The target is late endosomal/lysosomal adaptor and MAPK and MTOR activator 5, from Parachela.

Target sequence: MEAQLEKNIREVMNQPQVTGAMCIDRKGLCLTAKGNADSSAAGFLSEISKFANQIVSSDGDSPVVALEYSKSQILLKGGESVCTVIYKEKQQK

Starting minibinder: QEFRLGPALGKDSDAVRIRIESKKREYIFDLSPAQFDALFANYPGGIRSVRVETDRDNRITVDFADGNRVIFALVNRDGRWYFYVVEEAQ

Co-folded model of the target and the binder:
Amino acid sequence: MEAQLEKNIREVMNQPQVTGAMCIDRKGLCLTAKGNADSSAAGFLSEISKFANQIVSSDGDSPVVALEYSKSQILLKGGESVCTVIYKEKQQK
Amino acid sequence: QEFRLGPALGKDSDAVRIRIESKKREYIFDLSPAQFDALFANYPGGIRSVRVETDRDNRITVDFADGNRVIFALVNRDGRWYFYVVEEAQ
Repeated sequence: MEAQLEKNIREVMNQPQVTGAMCIDRKGLCLTAKGNADSSAAGFLSEISKFANQIVSSDGDSPVVALEYSKSQILLKGGESVCTVIYKEKQQK
Repeated sequence: QEFRLGPALGKDSDAVRIRIESKKREYIFDLSPAQFDALFANYPGGIRSVRVETDRDNRITVDFADGNRVIFALVNRDGRWYFYVVEEAQ
């Protein structure tokens, strides 16, 4: 489990525009972090994911959450056991 | 600390956009950096509950563990739900 999680994060870090990646458990604890992913924000990112799940609960679906800044974005996607967080730079054009 | 936030719709040059996407809908949350920090970064103890009321008032009530409350109004425009802060009650 942990070895596969580390492998998946390394693969994500190799993708273009990705500057960081982090996995968060159901309690909001950072399981692993790479790049510029800020593990001290794991609790706040978990709360945002929880907020999003409550908003879409009537849709019967797990949401994708994008926090969009001027030159970057943070993507959150929940799974059954972990929430995956991806930090990306936006393309200039 | 005051948690009174003005409407964020229509001026998003300084906005942090939170986009929440499901298979059925897209919800768009435009906040200034200060509004984002006040809502998510400065509430110790975390979120206690979120109550979504789409059948009557189109509101989201967020209750925090420290007893603070923030209320968002939802506006539907062109099939998308936009959020703005109505008022913070204590």

All structures and binding outcomes here were computed, and none was measured by experiment.

## Variant 1

The Gly6Leu/Tyr27Phe/Tyr43Met variant was predicted to bind more tightly than the starting binder. Leu6 gave a binder loop a new contact with target Tyr69. On strand 2, Phe27 lay against target Ile55 and Val56 as tyrosine had, and shedding a hydroxyl may have suited these nonpolar neighbours. Position 43 had no consistent contact before or after. Binder Arg25 also gained a hydrogen bond to target Ser58. All three mutations were carried forward as the working design.

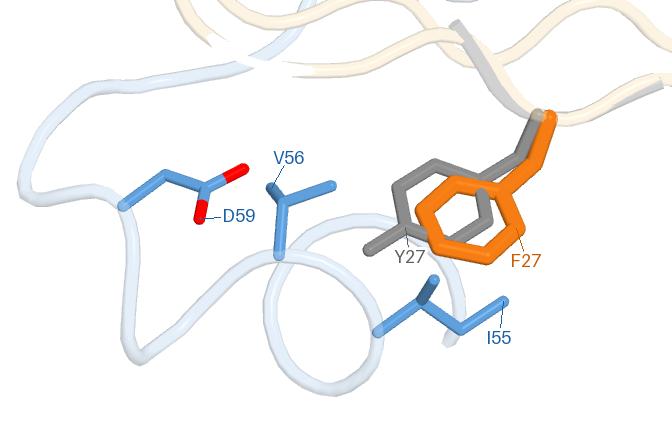
Tyr27Phe beside target Ile55, Val56 and Asp59, with the old side chain gray, the new one orange and target residues blue. In every panel, a dashed line is a polar contact in that particular model; the text goes by what most predictions agree on, which may be fewer bonds.

## Variant 2

Introducing Leu5Val/Phe40Tyr/Pro44Leu gave much tighter predicted binding. On binder helix 1, Leu44 reached target Phe44, which proline had not, while Val5 gave up a contact with that ring. Tyr40 kept target Phe44 but let go of Ile48 and Phe51, and binder Met43 and Ile60 picked up Phe51. The helix may have settled better on this hydrophobic surface, though no mutation could be credited alone. This became the working design.

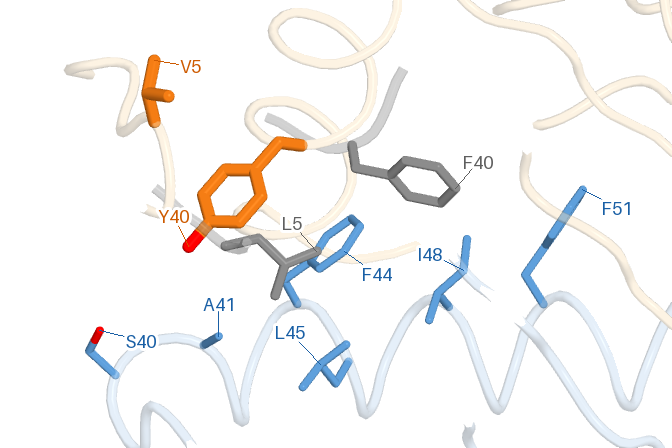
Phe40Tyr and Leu5Val near target Phe44, Ile48 and Phe51.

## Variant 3

Arg4Ala/Leu9Met/Tyr40Met/Gly46Lys had essentially no expected effect on affinity. Binder position 4 stayed clear of the target, Met9 lost leucine's contact with target Phe44, and Lys46 came against target Glu47. Met40 still met target Phe44, suggesting that an aromatic ring was not essential there. The working design was unchanged.

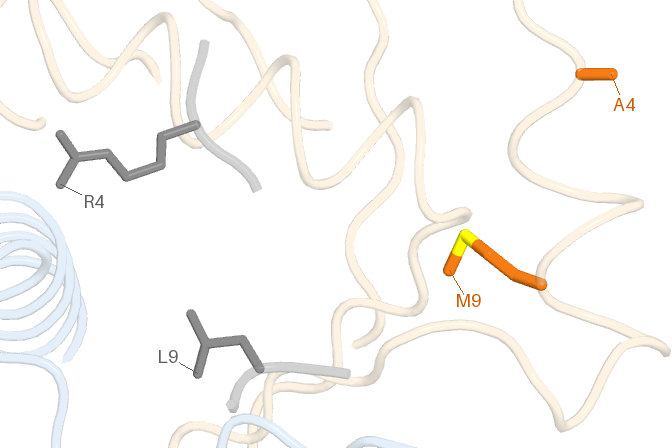
Leu9Met and Arg4Ala, with the old binder laid onto the new pose and no target residue near enough to draw.

## Variant 4

The Phe27Tyr/Tyr40Phe/Met43Ala variant was predicted to bind far less tightly than the working design. Binder Met43 had spanned target Phe44, Glu47 and Phe51, whereas alanine only grazed Glu47. Phe40 regained target Ile48, and Tyr27 kept the same neighbours. Removing methionine's long nonpolar chain was a plausible cause, but the two reversions could also have contributed.

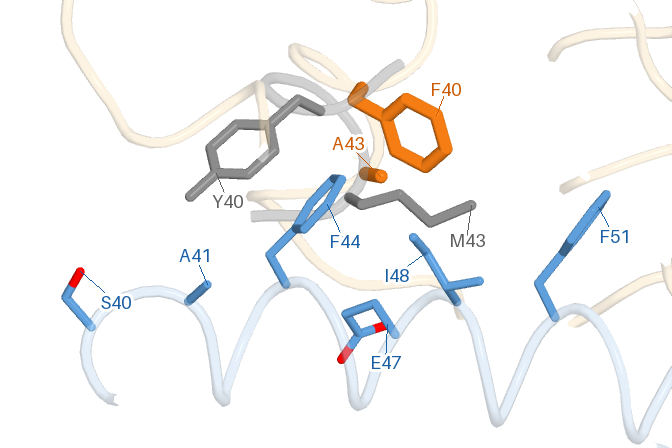
Tyr40Phe and Met43Ala beside target Phe44, Glu47, Ile48 and Phe51.

## Variant 5

With Ile20Val/Leu44Ile/Gly46Ala, modelled binding became much looser. On binder strand 1, the shorter Val20 lost target Phe51, although it kept Ala52 and Val65 and added Ile55 and Pro63. Ile44 still met target Phe44, and position 46 remained peripheral. Isoleucine's extra carbon may have mattered for reaching Phe51, so this variant's new contacts need not have meant a better fit.

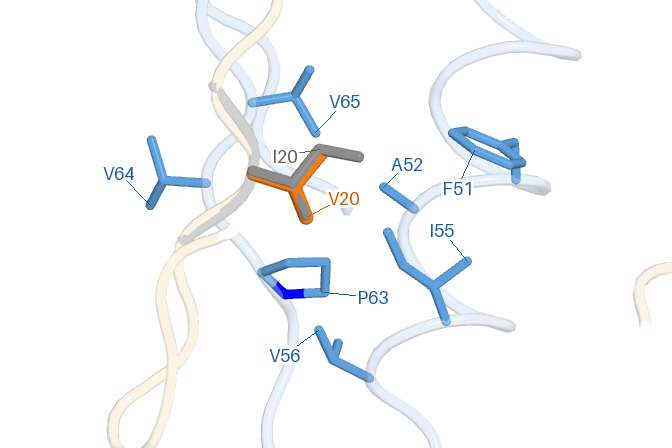
Ile20Val among target Phe51, Ala52, Ile55, Pro63 and Val65.

## Variant 6

The predicted effect of Arg19Glu/Ile20Leu/Leu39Met/Tyr40Leu on affinity was strongly detrimental. No reliable bound arrangement emerged, so only the old contacts offered clues. Binder Arg19 had formed a salt bridge with target Glu68, and glutamate would set like charges together. The other mutations reshaped the binder's hydrophobic side chains near target Phe51, Ile48 and Phe44.

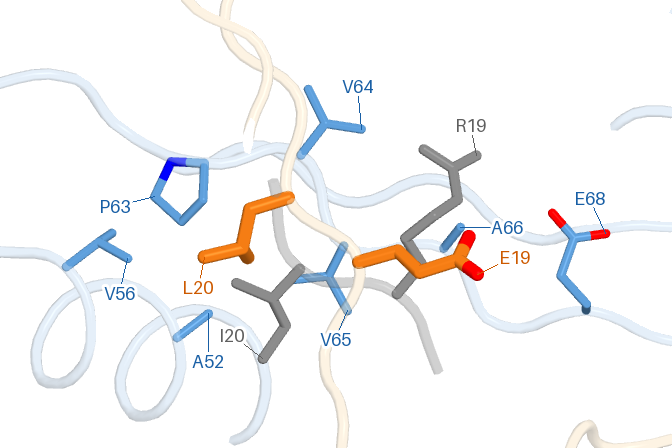
Ile20Leu and Arg19Glu near target Ala52, Val65, Ala66 and Glu68.

## Variant 7

The Ala15Lys/Phe27Trp/Val50Ser variant was expected to bind far more weakly than the working design. Trp27 retained target Ile55 but lost Val56, perhaps because its larger ring fitted poorly. On strand 3, the small, polar Ser50 gave up valine's contacts with target Phe51 and Gln54. Lys15 merely brushed target Glu68. Binder Ile20 lost Phe51 as well, leaving that target ring less covered.

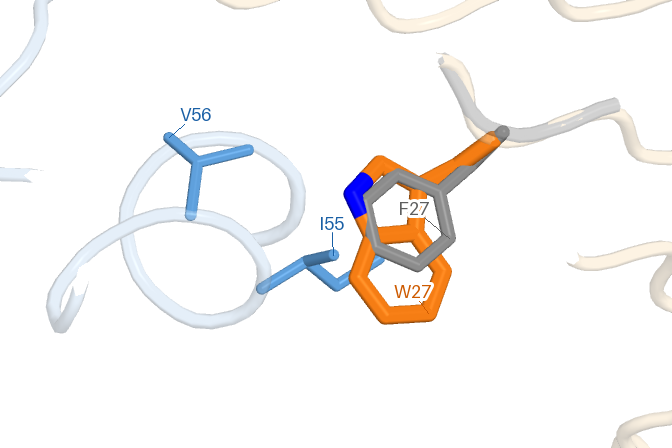
Phe27Trp beside target Ile55 and Val56.

## Variant 8

Introducing Leu9Met/Arg17Phe/Met43Tyr/Val62Met greatly loosened predicted binding, and the binder could not be placed with confidence. Binder Arg17 had lain against target Glu68, a charge that phenylalanine cannot complement. Larger side chains at binder positions 43 and 62 might have crowded target Phe51, which both had contacted. Leu9Met was a weaker suspect, having been tolerated in variant 3.

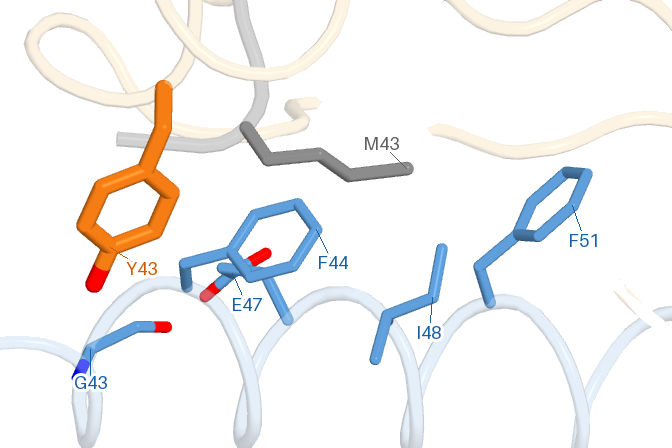
Met43Tyr near target Phe44, Glu47 and Phe51, with the variant laid onto the earlier design's pose.

## Variant 9

Leu9Asn/Arg17Tyr/Ile18Tyr was computed to be very harmful to affinity, leaving no trustworthy complex. Asn9 replaced a hydrophobic partner of target Phe44 with a polar one. Binder Arg17 had shared a backbone hydrogen bond with target Glu68, and Ile18 had sat loosely by target Val65, Ala66 and Leu67. Two bulky rings may have disturbed this pairing of strands.

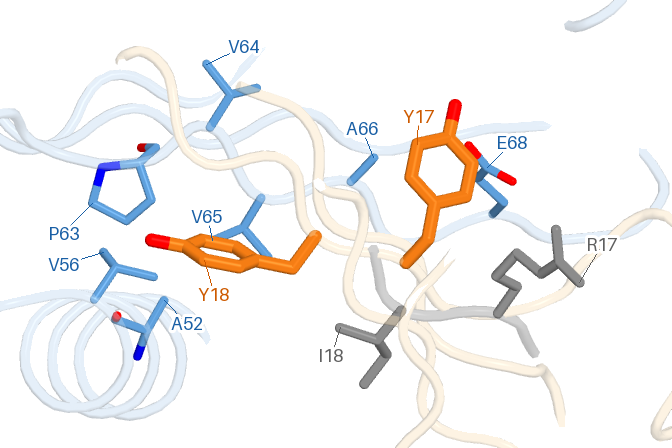
Ile18Tyr and Arg17Tyr with target Val65, Ala66 and Glu68, the variant laid onto the earlier design's pose.

## Variant 10

The Ile18Met/Leu44Ile/Ile60Met variant was predicted to bind much less tightly than the working design. Yet Met18 made fuller contact than isoleucine, reaching target Ile48, Phe51, Val65 and Leu67, and Met60 kept target Phe51 and Ile55. Ile44, however, only skimmed target Phe44, and binder Ile47 lost its backbone hydrogen bond to target Glu47. Leu44Ile had also appeared in variant 5, hinting that this helical position preferred leucine to a beta-branched side chain.

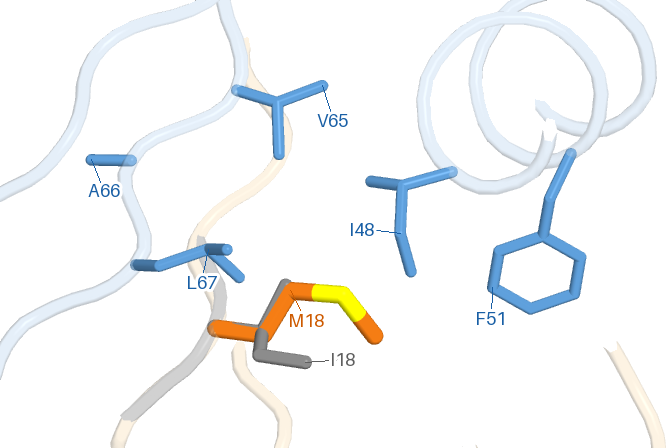
Ile18Met among target Ile48, Phe51, Val65 and Leu67.

## Variant 11

With Glu21Asp/Lys23Leu/Phe29Thr, expected binding fell sharply and the binder's placement was uncertain. Binder Glu21 had paired its backbone with target Val64, and aspartate generally suits strands less well. Leu23 removed a positive charge beside target Asp61. Binder Phe29 had made no lasting target contact, so any effect of threonine may have come through the binder's fold.

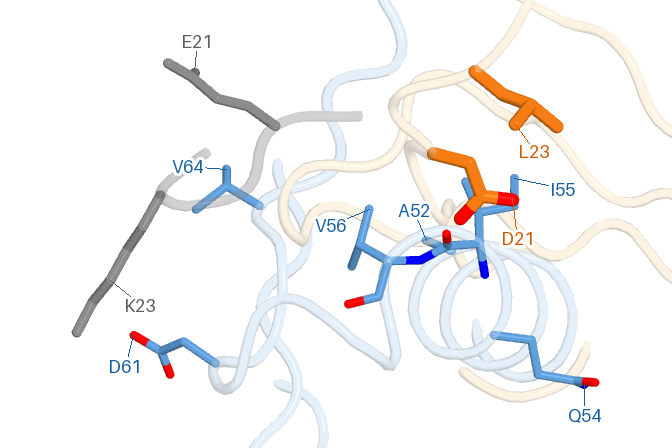
Lys23Leu and Glu21Asp near target Asp61 and Val64, with the variant laid onto the earlier design's pose.

## Variant 12

The modelled effect of Ile18Arg/Ser22Asp/Lys24Gln on affinity was severely detrimental, with no dependable binding geometry. Binder Ser22 had hydrogen-bonded to target Asp59, and Lys24 had rested against it. Adding an acid while removing a base probably made this loop a poor electrostatic match. Arg18 also brought a charge toward the nonpolar target Val65 and Leu67.

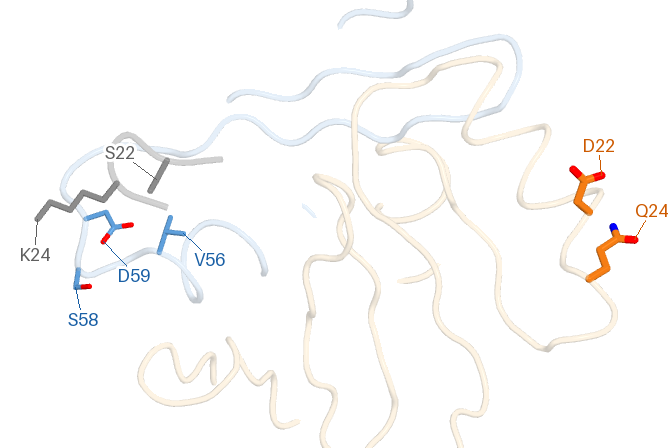
Lys24Gln and Ser22Asp near target Val56, Ser58 and Asp59, with the variant laid onto the earlier design's pose.

## Variant 13

The Lys23Tyr/Phe29Leu/Val62Ala variant was predicted to bind about as tightly as the working design. Tyr23 met target Asp59 where lysine had met Asp61, so a charge there seemed dispensable. Leu29, like phenylalanine, stayed off the target. Ala62 nearly lost target Phe51, perhaps offset by new contacts from binder Val50 to target Gln54 and from binder Val52 to target Ile55. These mutations were not kept.

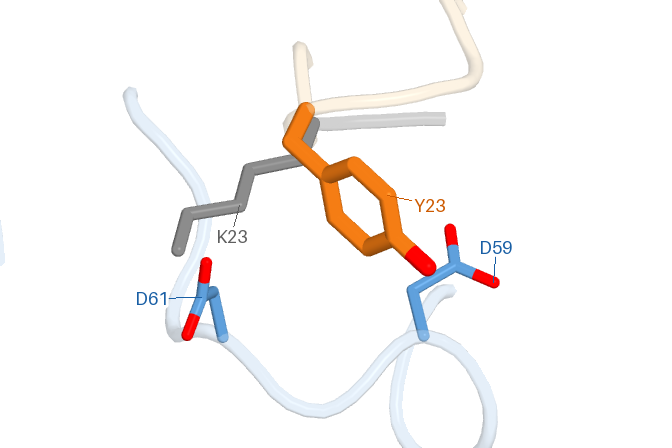
Lys23Tyr beside target Asp59 and Asp61.

## Variant 14

Introducing Val16Trp/Lys23Arg/Arg25Ile/Gly46Arg made predicted binding far looser, and no convincing complex resulted. Binder Arg25 had formed a salt bridge with target Asp59 and a hydrogen bond to the backbone of target Ile55, and isoleucine's side chain could supply neither. Trp16 might also have been too large beside target Tyr69. Arg23 preserved its charge, while Arg46 added bulk near target Glu47.

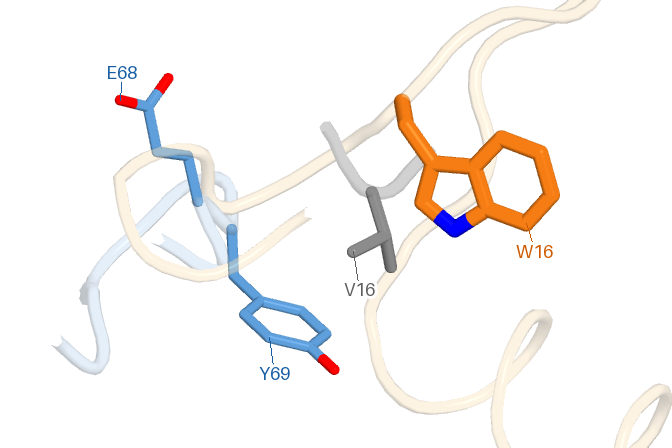
Val16Trp near target Glu68 and Tyr69, with the variant laid onto the earlier design's pose.

## Variant 15

The expected effect of Glu2Pro/Leu39Phe/Ile47Leu/Ile60Val on affinity was beneficial. On helix 1, Phe39 rested against target Ile48, which leucine had scarcely reached. Leu47 kept the backbone hydrogen bond to target Glu47 and the contact with Phe51, and added Lys50. Val60 held target Ile55 but released Phe51, and Pro2 stayed away from the target. Better coverage of the target helix may have driven the gain, and all four mutations entered the working design.

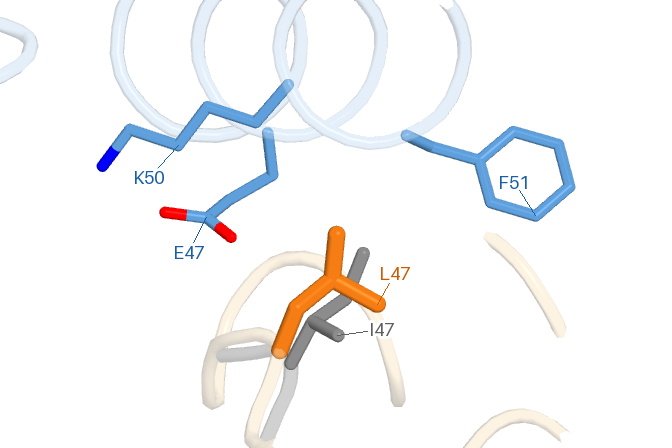
Ile47Leu beside target Glu47, Lys50 and Phe51.

## Variant 16

The Val16Phe/Met43Leu/Gly46Asn variant was predicted to bind far less tightly than the updated working design. Phe16 added target Leu67 to its Tyr69 contact, Leu43 kept methionine's partners, and Asn46 stayed marginal. These contacts did not explain the drop. Elsewhere, binder Leu47 lost its backbone hydrogen bond to target Glu47, and binder Val62 lost target Phe51, possibly reflecting a subtle misfit.

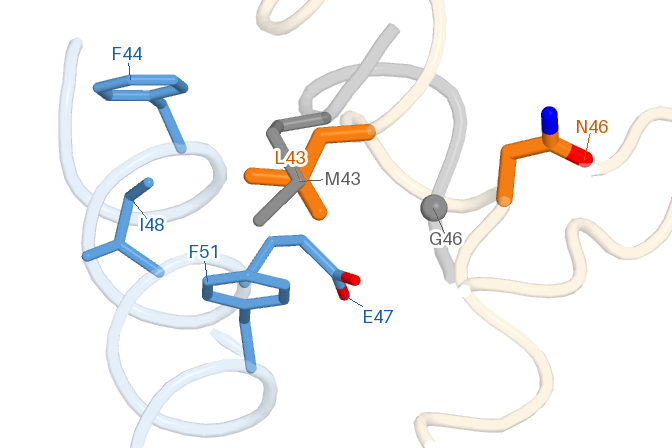
Met43Leu and Gly46Asn near target Phe44, Glu47, Ile48 and Phe51.

## Variant 17

With Pro7Phe/Phe36Tyr/Leu47Glu, computed binding weakened greatly and the binder shifted on the target. Glutamate at binder position 47 lost all of leucine's contacts, plausibly because an acid suited neither target Phe51 nor target Glu47. On helix 1, Tyr36 kept target Phe44 but lost Leu67, and Phe7 lost proline's faint contact with target Tyr69.

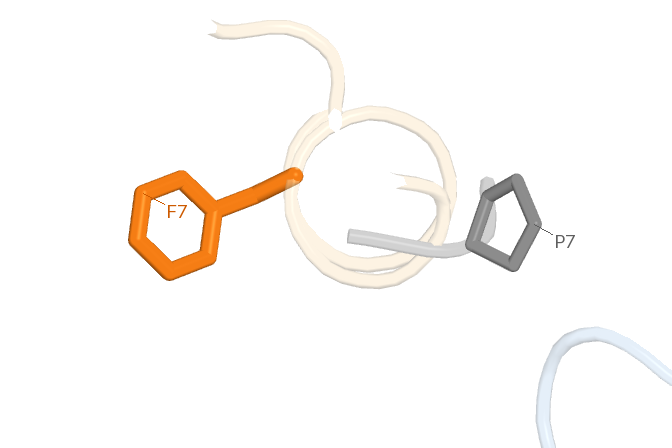
Pro7Phe, with the old binder laid onto the new pose and no target residue near enough to draw.

## Variant 18

Phe27Tyr/Phe39Ala/Val60Ile was predicted to be strongly detrimental to affinity. Ala39 lost the ring's contact with target Ile48, probably leaving a gap, while Ile60 still met target Ile55. Tyr27 kept target Ile55 and Val56, but binder Arg25 lost its hydrogen bond to target Ser58. As in variant 4, restoring the hydroxyl accompanied a decline, though it was never tested alone.

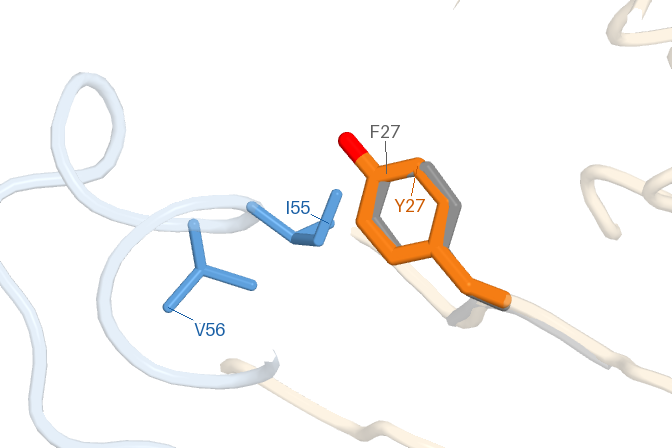
Phe27Tyr beside target Ile55 and Val56.

## What the predictions favor

The best design was variant 15, which included the mutations of variants 1 and 2. It had a confidently modelled interface and was predicted to bind far more tightly than the starting binder.

Final sequence: QPFRVLPALGKDSDAVRIRIESKKREFIFDLSPAQFDAFYANMLGGLRSVRVETDRDNRVTVDFADGNRVIFALVNRDGRWYFYVVEEAQ

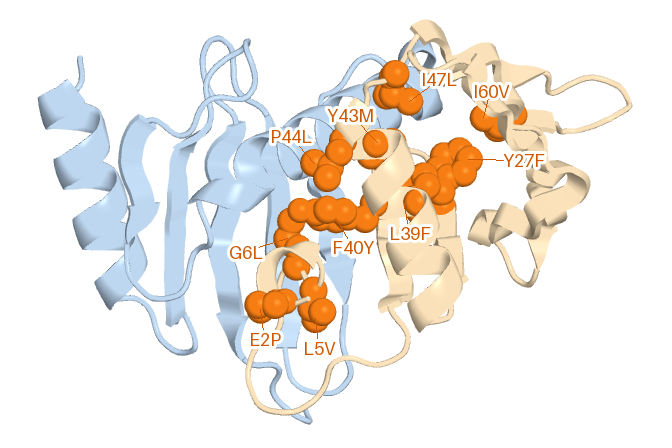
The final complex, with the target pale blue, the binder pale orange and side chains that differ from the start as orange spheres.

Because mutations always came in groups, the preferences at individual positions remain inferences. The predictions favored a binder strand whose positions 17, 19 and 21 paired their backbone with target Glu68, Ala66 and Val64, with Arg19 supplying a salt bridge to Glu68. At the end of that strand, they favored Ser22, Lys24 and Arg25 around target Asp59.

They also favored closely fitted hydrophobic cover for the target helix. Binder Phe36, Tyr40, Met43 and Leu44 surrounded target Phe44, and binder Phe39 met target Ile48. Binder Ile20, Leu47 and Val50 covered target Phe51, while binder Phe27 lay against target Ile55 and Val56. Binder positions 23, 40 and 62 allowed some substitution.

The predictions argued against acids at binder positions 19, 22 and 47, loss of Arg25, and aromatic rings at 16 to 18. They likewise disfavored small side chains at 39, 43 and 50, isoleucine at 44, and tyrosine or tryptophan at 27. Extra contacts alone did not ensure tighter predicted binding, which seemed to depend on matching shape and charge.